Interviewer: How does an antibody grip a surface where exposed hydrophobic side chains lie among positively charged arginines? That is the problem posed by this site on a Leucobacter nucleotidyltransferase.

Target: MFETSVRDAVALWFDSGLPARMVADRMRWRVIDVPTPLTREPEWLPPEITHAPAHFVGWRFTARNEVDGVASVFDVHRDDAGRWHVAHRYD

Starting antibody Fv, numbered sequentially along each chain: VH: EVQLVESGGGLVQPDGSLRLSCAVSGYSSFSDHPMNWIRQAPGKGLEWVASVDTNGNTNYNPSVKGRITISRDDSKNTFYLQMNSLRAEDTAVYYCARGLLGQPPTLLDVWGQGTLVTVSS VL: DIQLTQSPSSLSASVGDRVTITCRASQSIDPFDDGFLNWYQQKPGKAPKLLIYAAYILDSGVPSRFSGSGSGTDFTLTISSLQPEDFATYYCQQSSDTSSTFGQGTKVEIK

In silico complex, binder last:
């Protein structure tokens, strides 16, 4: 498995609140499915909390690159500064 | 590692001609990347001159159209800039620069060292 | 063609300063229709080096103190804490499928 580093920054463009287009790996990508929001539960909860809300970390979607038309599934996460990066890519 | 090396610059008289070369090394498919020429007059900013995309389509800055031709020789992994009817305002350092596979052909990720063309009367 | 105007044309700054450079386009730039808005660094006697493409994305190996922002007609390059190696001239560029335009450059000098 190839570890995607934080240096794999991407830019996202949204349509109706969903990722629609992306620039990643110096290429233009078009989202071709309906993106799924990604959430994460806290690793740890204080004893006072009986139900932890999941919080948004990013999007999963399938995108087709404009070079060869090959599609890949991407998990794209947002960092604390609001910047996007590829967390995982599945072929 | 991709490297670009320009050559062919020098001193030329007005109305003269010069051919610049850009030798490309370090990648397996020379024809998979758009190529560009950028120039910079002494003490001035950057000016795009010409490009050739991966389909062989050429584009030129209007300021040089009709006098300048970009071309390639795939057998030598070399790009050329043929410059004719040279004028004083063509004096500049000329860079070749590689465009990115996929988008857009004038986004320039690898640059050569530049070659100086001086047009003097 | 889209014209790009950078501000300021030059500036003097000290190591550690935050530096902001702007690039204004004569018409809106959509990266999927009009190409990318990019930033290059050029040191004296050297070829330019790509820093940022598509307004936001740092090229590989570029230090994280560089960042890009903006959309439409107004774009910004920021250096969060200026280092000695950052004294250079910076250019914005609109890279389209058929042409390219550069801003006039912004020279960052030692105060």
């Amino acid at each position: 498995m190839f570890e995607t580093s934080v240096r794999d920054a991407v830019a996202l463009w949204f349509d109706s609140g969903l990722p629609a287009r992306m620039v990643a790996d110096r290429m233009r990508w078009r989202v071709i499915d309906v993106p799924t929001p990604l959430t994460r539960e806290p690793e740890w909860l204080p004893p006072e909390i009986t139900h932890a809300p999941a919080h948004f970390v990013g999007w999963r979607f399938t995108a087709r690159n404009e070079v060869d038309g090959v599609a890949s599934v991407f998990d794209v996460h947002r960092d604390d500064a609001g910047r996007w990066h590829v967390a995982h890519r599945y072929d | 590692e991709v490297q670009l090396v320009e050559s062919g610059g020098g001193l030329v008289q007005p109305d003269g001609s010069l051919r610049l070369s850009c030798a490309v090394s370090g990648y397996s498919s020379f024809s998979d990347h758009p190529m560009n020429w950028i120039r910079q007059a002494p003490g001035k900013g950057l000016e795009w001159v010409a490009s050739v995309d991966t389909n062989g389509n050429t584009n030129y800055n209007p300021s040089v159209k009709g006098r300048i031709t970009i071309s390639r020789d795939d057998s030598k992994n070399t790009f050329y800039l043929q410059m004719n009817s040279l004028r004083a305002e063509d004096t500049a350092v000329y860079y070749c620069a590689r465009g990115l596979l996929g988008q857009p052909p004038t986004l320039l990720d690898v640059w050569g060292q530049g070659t100086l063309v001086t047009v003097s009367s | 063609d889209i014209q790009l105007t950078q501000s300021p044309s030059s500036l003097s700054a000290s190591v550690g300063d935050r530096v902001t450079i702007t690039c204004r386009a004569s018409q809106s730039i959509d990266p999927f229709d009009d190409g990318f808005l990019n930033w290059y660094q050029q040191k004296p006697g050297k070829a330019p080096k790509l820093l940022i493409y598509a307004a936001y994305i740092l090229d590989s190996g570029v230090p994280s103190r560089f960042s890009g922002s903006g959309s439409g007609t107004d774009f910004t390059l920021t250096i969060s804490s200026l280092q000695p190696e950052d004294f250079a001239t910076y250019y914005c560029q609109q890279s389209s499928d058929t042409s390219s335009t550069f801003g006039q450059g912004t020279k960052v000098e030692i105060k």

Designer: It has to cover the greasy parts while satisfying nearby charges and backbone groups. Every structure and outcome here is computed, and none has experimental confirmation.

Interviewer: At the start, heavy-chain Leu101 touches target Val67, light-chain Phe32 lies across the target's Trp13, Arg21, Met22, Val23 and Arg28, and light-chain Asp59 salt-bridges target Arg26. Does L101I+F32Y+D59Y reduce predicted affinity?

Designer: Yes, predicted affinity drops, and no reliable pose emerges. Losing the salt bridge may contribute, but the substitutions can't be separated.

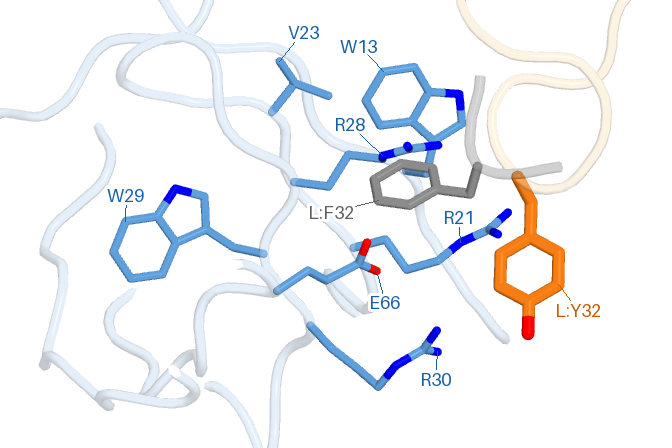
Light-chain F32Y, overlaid on the earlier pose near target Trp13, Arg21 and Arg28, with the old side chain gray, the new orange and the target blue. In every panel, a dashed line is a polar contact in that particular model; the text goes by what most predictions agree on, which may be fewer bonds.

Interviewer: Light-chain Leu58 grazes target Arg83, and light-chain Asp97 pairs with target Arg28. Does light-chain F32L+L58Y+D97G outperform the working design?

Designer: No, it is predicted to underperform, with its placement uncertain. Giving up both an aromatic ring and a charge pair may be costly.

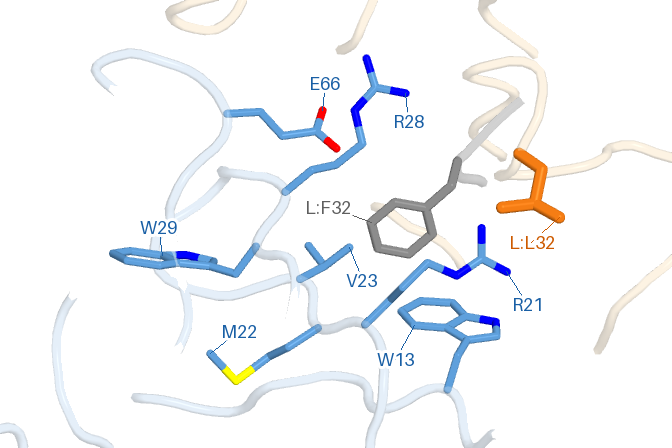
Light-chain F32L, overlaid on the earlier pose near target Trp13, Val23 and Arg28.

Interviewer: Light-chain framework Tyr53 rests against target Val23 and Arg26, hydrogen-bonding to the latter's backbone, while light-chain Ser60 skims that arginine. Does modelled binding survive Y53W+S60Y intact?

Designer: No, modelled binding weakens and the pose becomes unclear. Perhaps the larger rings crowd target Arg26.

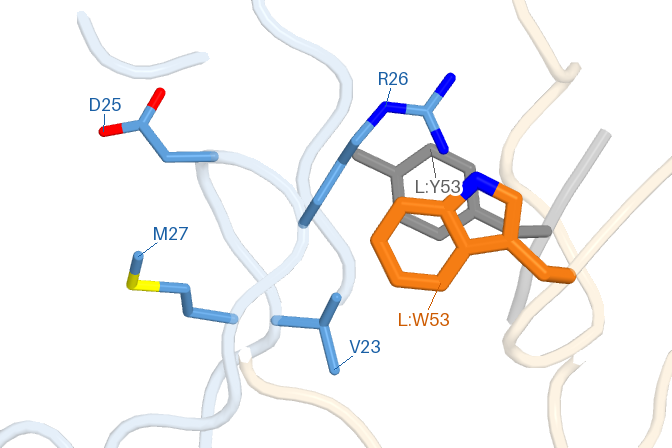
Light-chain Y53W beside target Val23, Asp25 and Arg26.

Interviewer: Heavy-chain Leu100 leans on target Arg26, and light-chain Tyr56 brushes target Ala11 and Trp13. Would L100P+Y56P be predicted to bind weaker or stronger?

Designer: Probably neither; the predictions are roughly equal. The prolines contact target Arg26 and Ala11 respectively, so compact rings apparently suffice in this pose. Neither is kept.

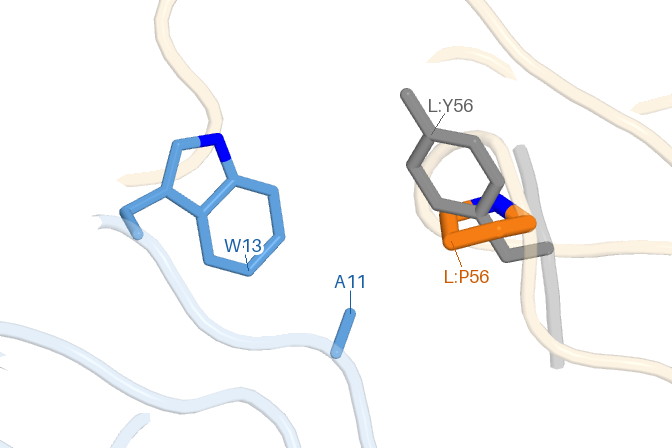
Light-chain Y56P beside target Ala11 and Trp13.

Interviewer: Light-chain Pro31 sits against target Trp13, its backbone bonding to target Arg28. Is light-chain P31G+Y53T, which also replaces the tyrosine at target Val23 and Arg26, predicted to out-bind the working design?

Designer: Yes, it is predicted to, and becomes the working design. Gly31 hardly meets the target and Thr53 has no lasting contact. However, heavy-chain Gly102 gains a backbone hydrogen bond with target Arg28, and heavy-chain Pro104 settles against that residue. The smaller side chains may let the loops reseat.

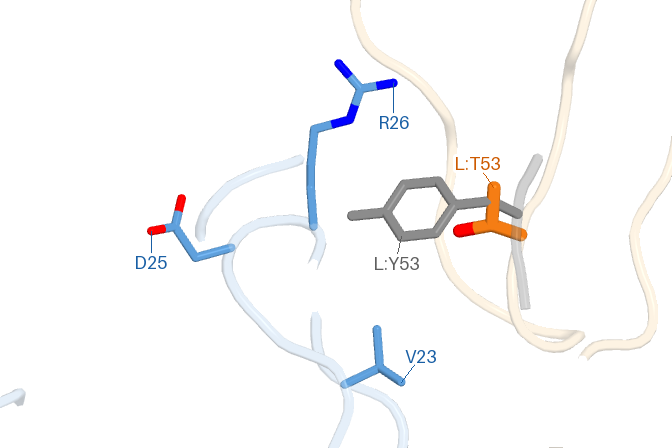
Light-chain Y53T near target Val23, Asp25 and Arg26.

Interviewer: Light-chain Phe32 still covers its patch, and light-chain Asp33 pairs with target Arg21 and Arg30. Does F32E+D33Q reduce computed affinity?

Designer: No, predicted affinity seems steady, and the working design stays. Gln33 disengages, but Glu32 salt-bridges target Arg21. Relocating the charge may offset the lost ring.

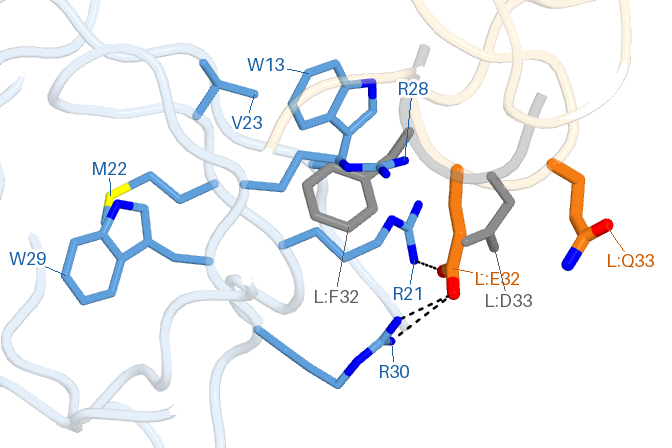
Light-chain F32E+D33Q near target Trp13, Arg21 and Arg30.

Interviewer: Heavy-chain Leu100 contacts target Arg26, and light-chain Tyr56 now rests on target Ala11. Does L100K+Y56H outperform the working design?

Designer: No, it is predicted to underperform badly, with no dependable pose. Lysine beside an arginine could bring repulsion, though the histidine may matter too.

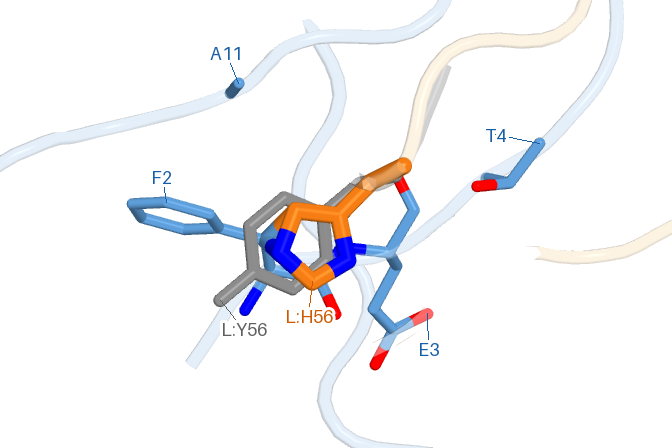
Light-chain Y56H near target Phe2, Glu3, Thr4 and Ala11.

Interviewer: Light-chain Asp30 makes a backbone hydrogen bond to target Trp13, and light-chain Asp59 still pairs with target Arg26. Does predicted binding survive D30W+D59I intact?

Designer: No, computed binding weakens sharply, and no clear pose remains. Removing two acids plausibly suits this arginine-rich surface poorly.

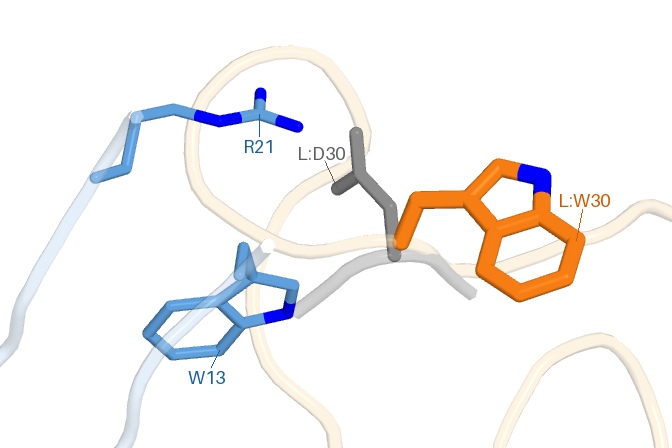
Light-chain D30W near target Trp13 and Arg21.

Interviewer: Light-chain Asp30, Gly31 and Phe32 all meet target Trp13, the glycine only faintly. Would D30Q+G31R+F32L be expected to bind weaker or stronger?

Designer: Much weaker, the prediction says, without a trustworthy pose. This CDR-L1 loop becomes more positive near target arginines and loses its ring; either could hurt.

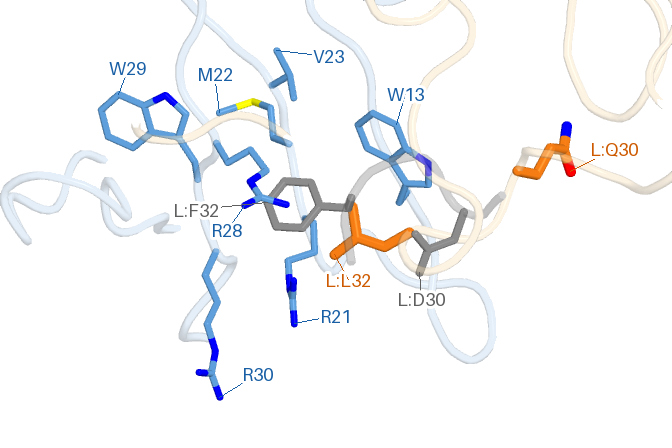
Light-chain D30Q+F32L near target Trp13, Arg21 and Arg28.

Interviewer: Heavy-chain Leu101 grazes target Arg26 and Val67, heavy-chain Gln103 bonds to target Arg26's backbone, and light-chain Thr53 lacks a steady partner. Can L101I+Q103P+T53Y be expected to out-bind the working design?

Designer: Yes, by a large predicted margin, and all three carry forward. The pose shifts. Heavy-chain Ile101 packs against target Val67, and its backbone and Pro103's both hydrogen-bond to target Arg28. The restored light-chain Tyr53 covers target Val23 and Arg26 and bonds to the backbone of target Asp25 and Arg26. Proline may stiffen CDR-H3 in a useful shape, but credit belongs to the combination.

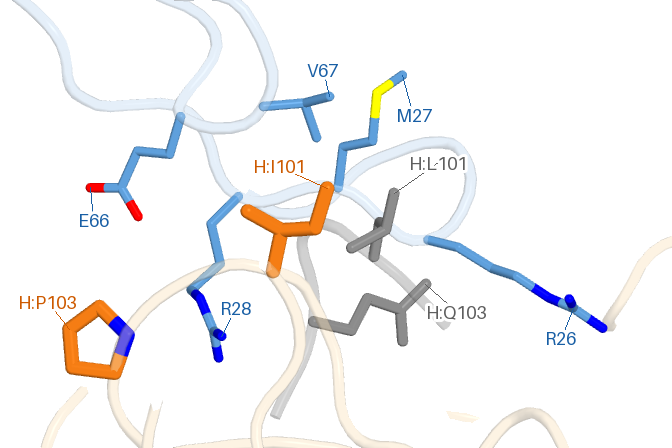
Heavy-chain L101I+Q103P near target Arg26, Arg28 and Val67.

Interviewer: On the light chain, Gly31 skims target Trp13, Phe32 contacts target Trp13, Arg21 and Arg28, and Phe36 covers target Trp13 and Val23. Does G31R+F32V+F36H reduce modelled affinity?

Designer: Yes, predicted affinity falls steeply. Arg31 adds little contact, Val32 only brushes target Phe14 and Arg21, and His36 keeps target Trp13 but loses Val23. Thinner hydrophobic cover is a likely cause.

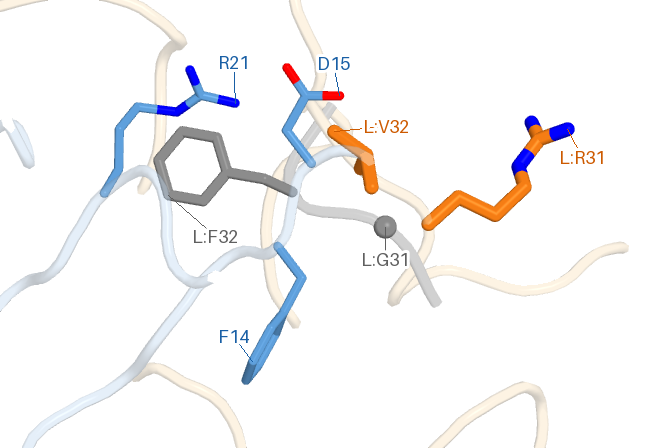
Light-chain G31R+F32V near target Phe14, Asp15 and Arg21, with the old binder overlaid on the new pose.

Interviewer: Heavy-chain Ile101 engages target Arg28 and Val67, while light-chain Asp30 now just brushes target Trp13. Does I101P+D30H outperform the working design?

Designer: No, it is predicted to do far worse. Pro101 keeps target Val67 but loses the backbone bond to target Arg28, while His30 gains one to target Trp13. The lost bond or the lost acid may be responsible.

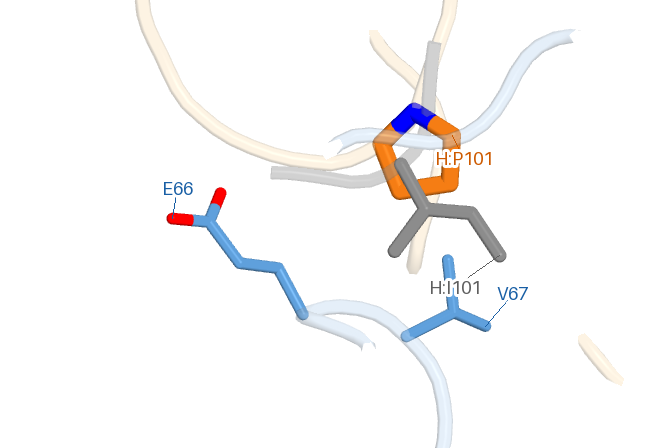
Heavy-chain I101P beside target Glu66 and Val67.

Interviewer: Heavy-chain Asp109 salt-bridges target Arg26, and light-chain Ile57 lies along target Ala9, Val10 and Ala11. Does computed binding survive D109P+I57L intact?

Designer: Yes, it is predicted to hold, though neither substitution is kept. Pro109 touches target Arg26 without a salt bridge, and heavy-chain Ile101 and Gly102 lose their bonds to target Arg28. Leu57 also reaches target Val23, so added packing may compensate.

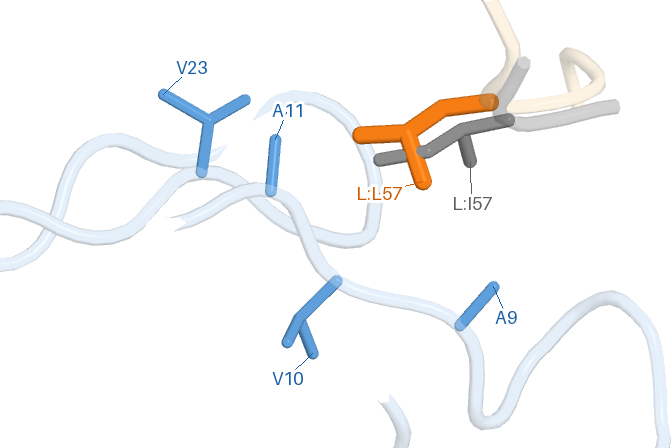
Light-chain I57L beside target Ala9, Val10, Ala11 and Val23.

Interviewer: Light-chain Tyr56 now packs against target Val10 and Arg83 and bonds to the backbone of target Val10 and Trp84. Light-chain Asp59 retains target Arg26. Would Y56W+D59G be predicted to bind weaker or stronger?

Designer: It is expected to be far weaker, with no convincing pose. Tryptophan lacks the hydroxyl and glycine the charge, so both anchors may be lost.

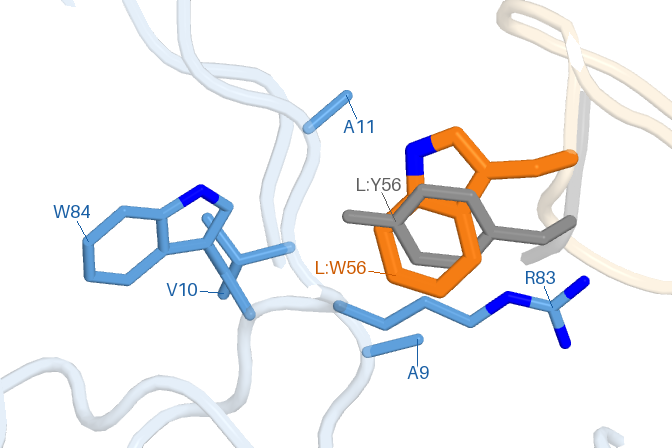
Light-chain Y56W near target Val10, Arg83 and Trp84.

Interviewer: Again, heavy-chain Ile101 meets target Arg28 and Val67, and light-chain Asp30 grazes target Trp13. Can I101M+D30E be expected to out-bind the working design?

Designer: No, it is predicted to fall far short. Met101 keeps target Val67 but loses the bond to target Arg28, while Glu30 gains a backbone bond to target Trp13. The acid survives, so charge alone can't explain this; isoleucine's branching may help shape the loop.

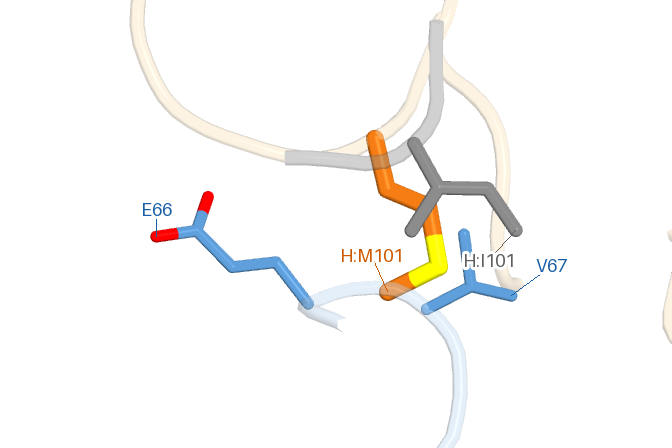
Heavy-chain I101M beside target Glu66 and Val67.

Interviewer: Which design comes out best overall?

Designer: The one with heavy-chain L101I+Q103P and light-chain P31G. It is predicted to bind far better than the start, with moderate confidence in the interface.

Final sequences: VH: EVQLVESGGGLVQPDGSLRLSCAVSGYSSFSDHPMNWIRQAPGKGLEWVASVDTNGNTNYNPSVKGRITISRDDSKNTFYLQMNSLRAEDTAVYYCARGLIGPPPTLLDVWGQGTLVTVSS VL: DIQLTQSPSSLSASVGDRVTITCRASQSIDGFDDGFLNWYQQKPGKAPKLLIYAAYILDSGVPSRFSGSGSGTDFTLTISSLQPEDFATYYCQQSSDTSSTFGQGTKVEIK

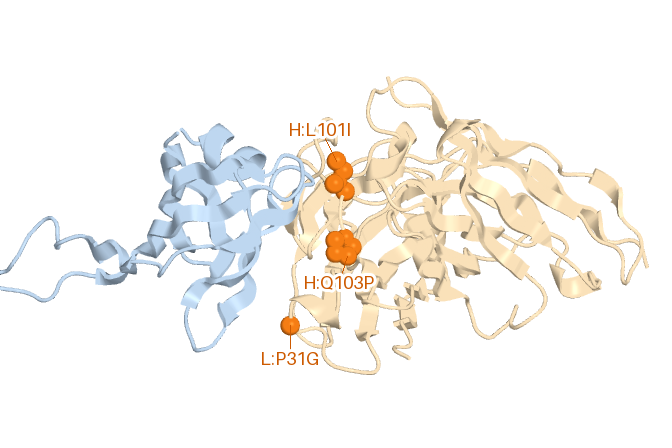
The final complex, target pale blue and binder pale orange, with side chains that differ from the start as orange spheres.

Interviewer: What does this target want from a binder?

Designer: The predictions favor a heavy-chain loop that offers backbone hydrogen bonds to target Arg28, with branched Ile101 against target Val67 and proline at heavy-chain 103. On the light chain, they favor small Gly31, aromatic Phe32 and Phe36 over target Trp13, tyrosines at 53 and 56 reaching target backbone, and an aliphatic residue at 57. Light-chain Asp59 supplies an acid for target Arg26, while heavy-chain Asp109 looks more replaceable.

They disfavor adding positive charge near the arginines, putting tryptophan in place of those tyrosines, and replacing light-chain Asp30 or Asp59. Because the substitutions all come in groups, each single-position preference remains an inference.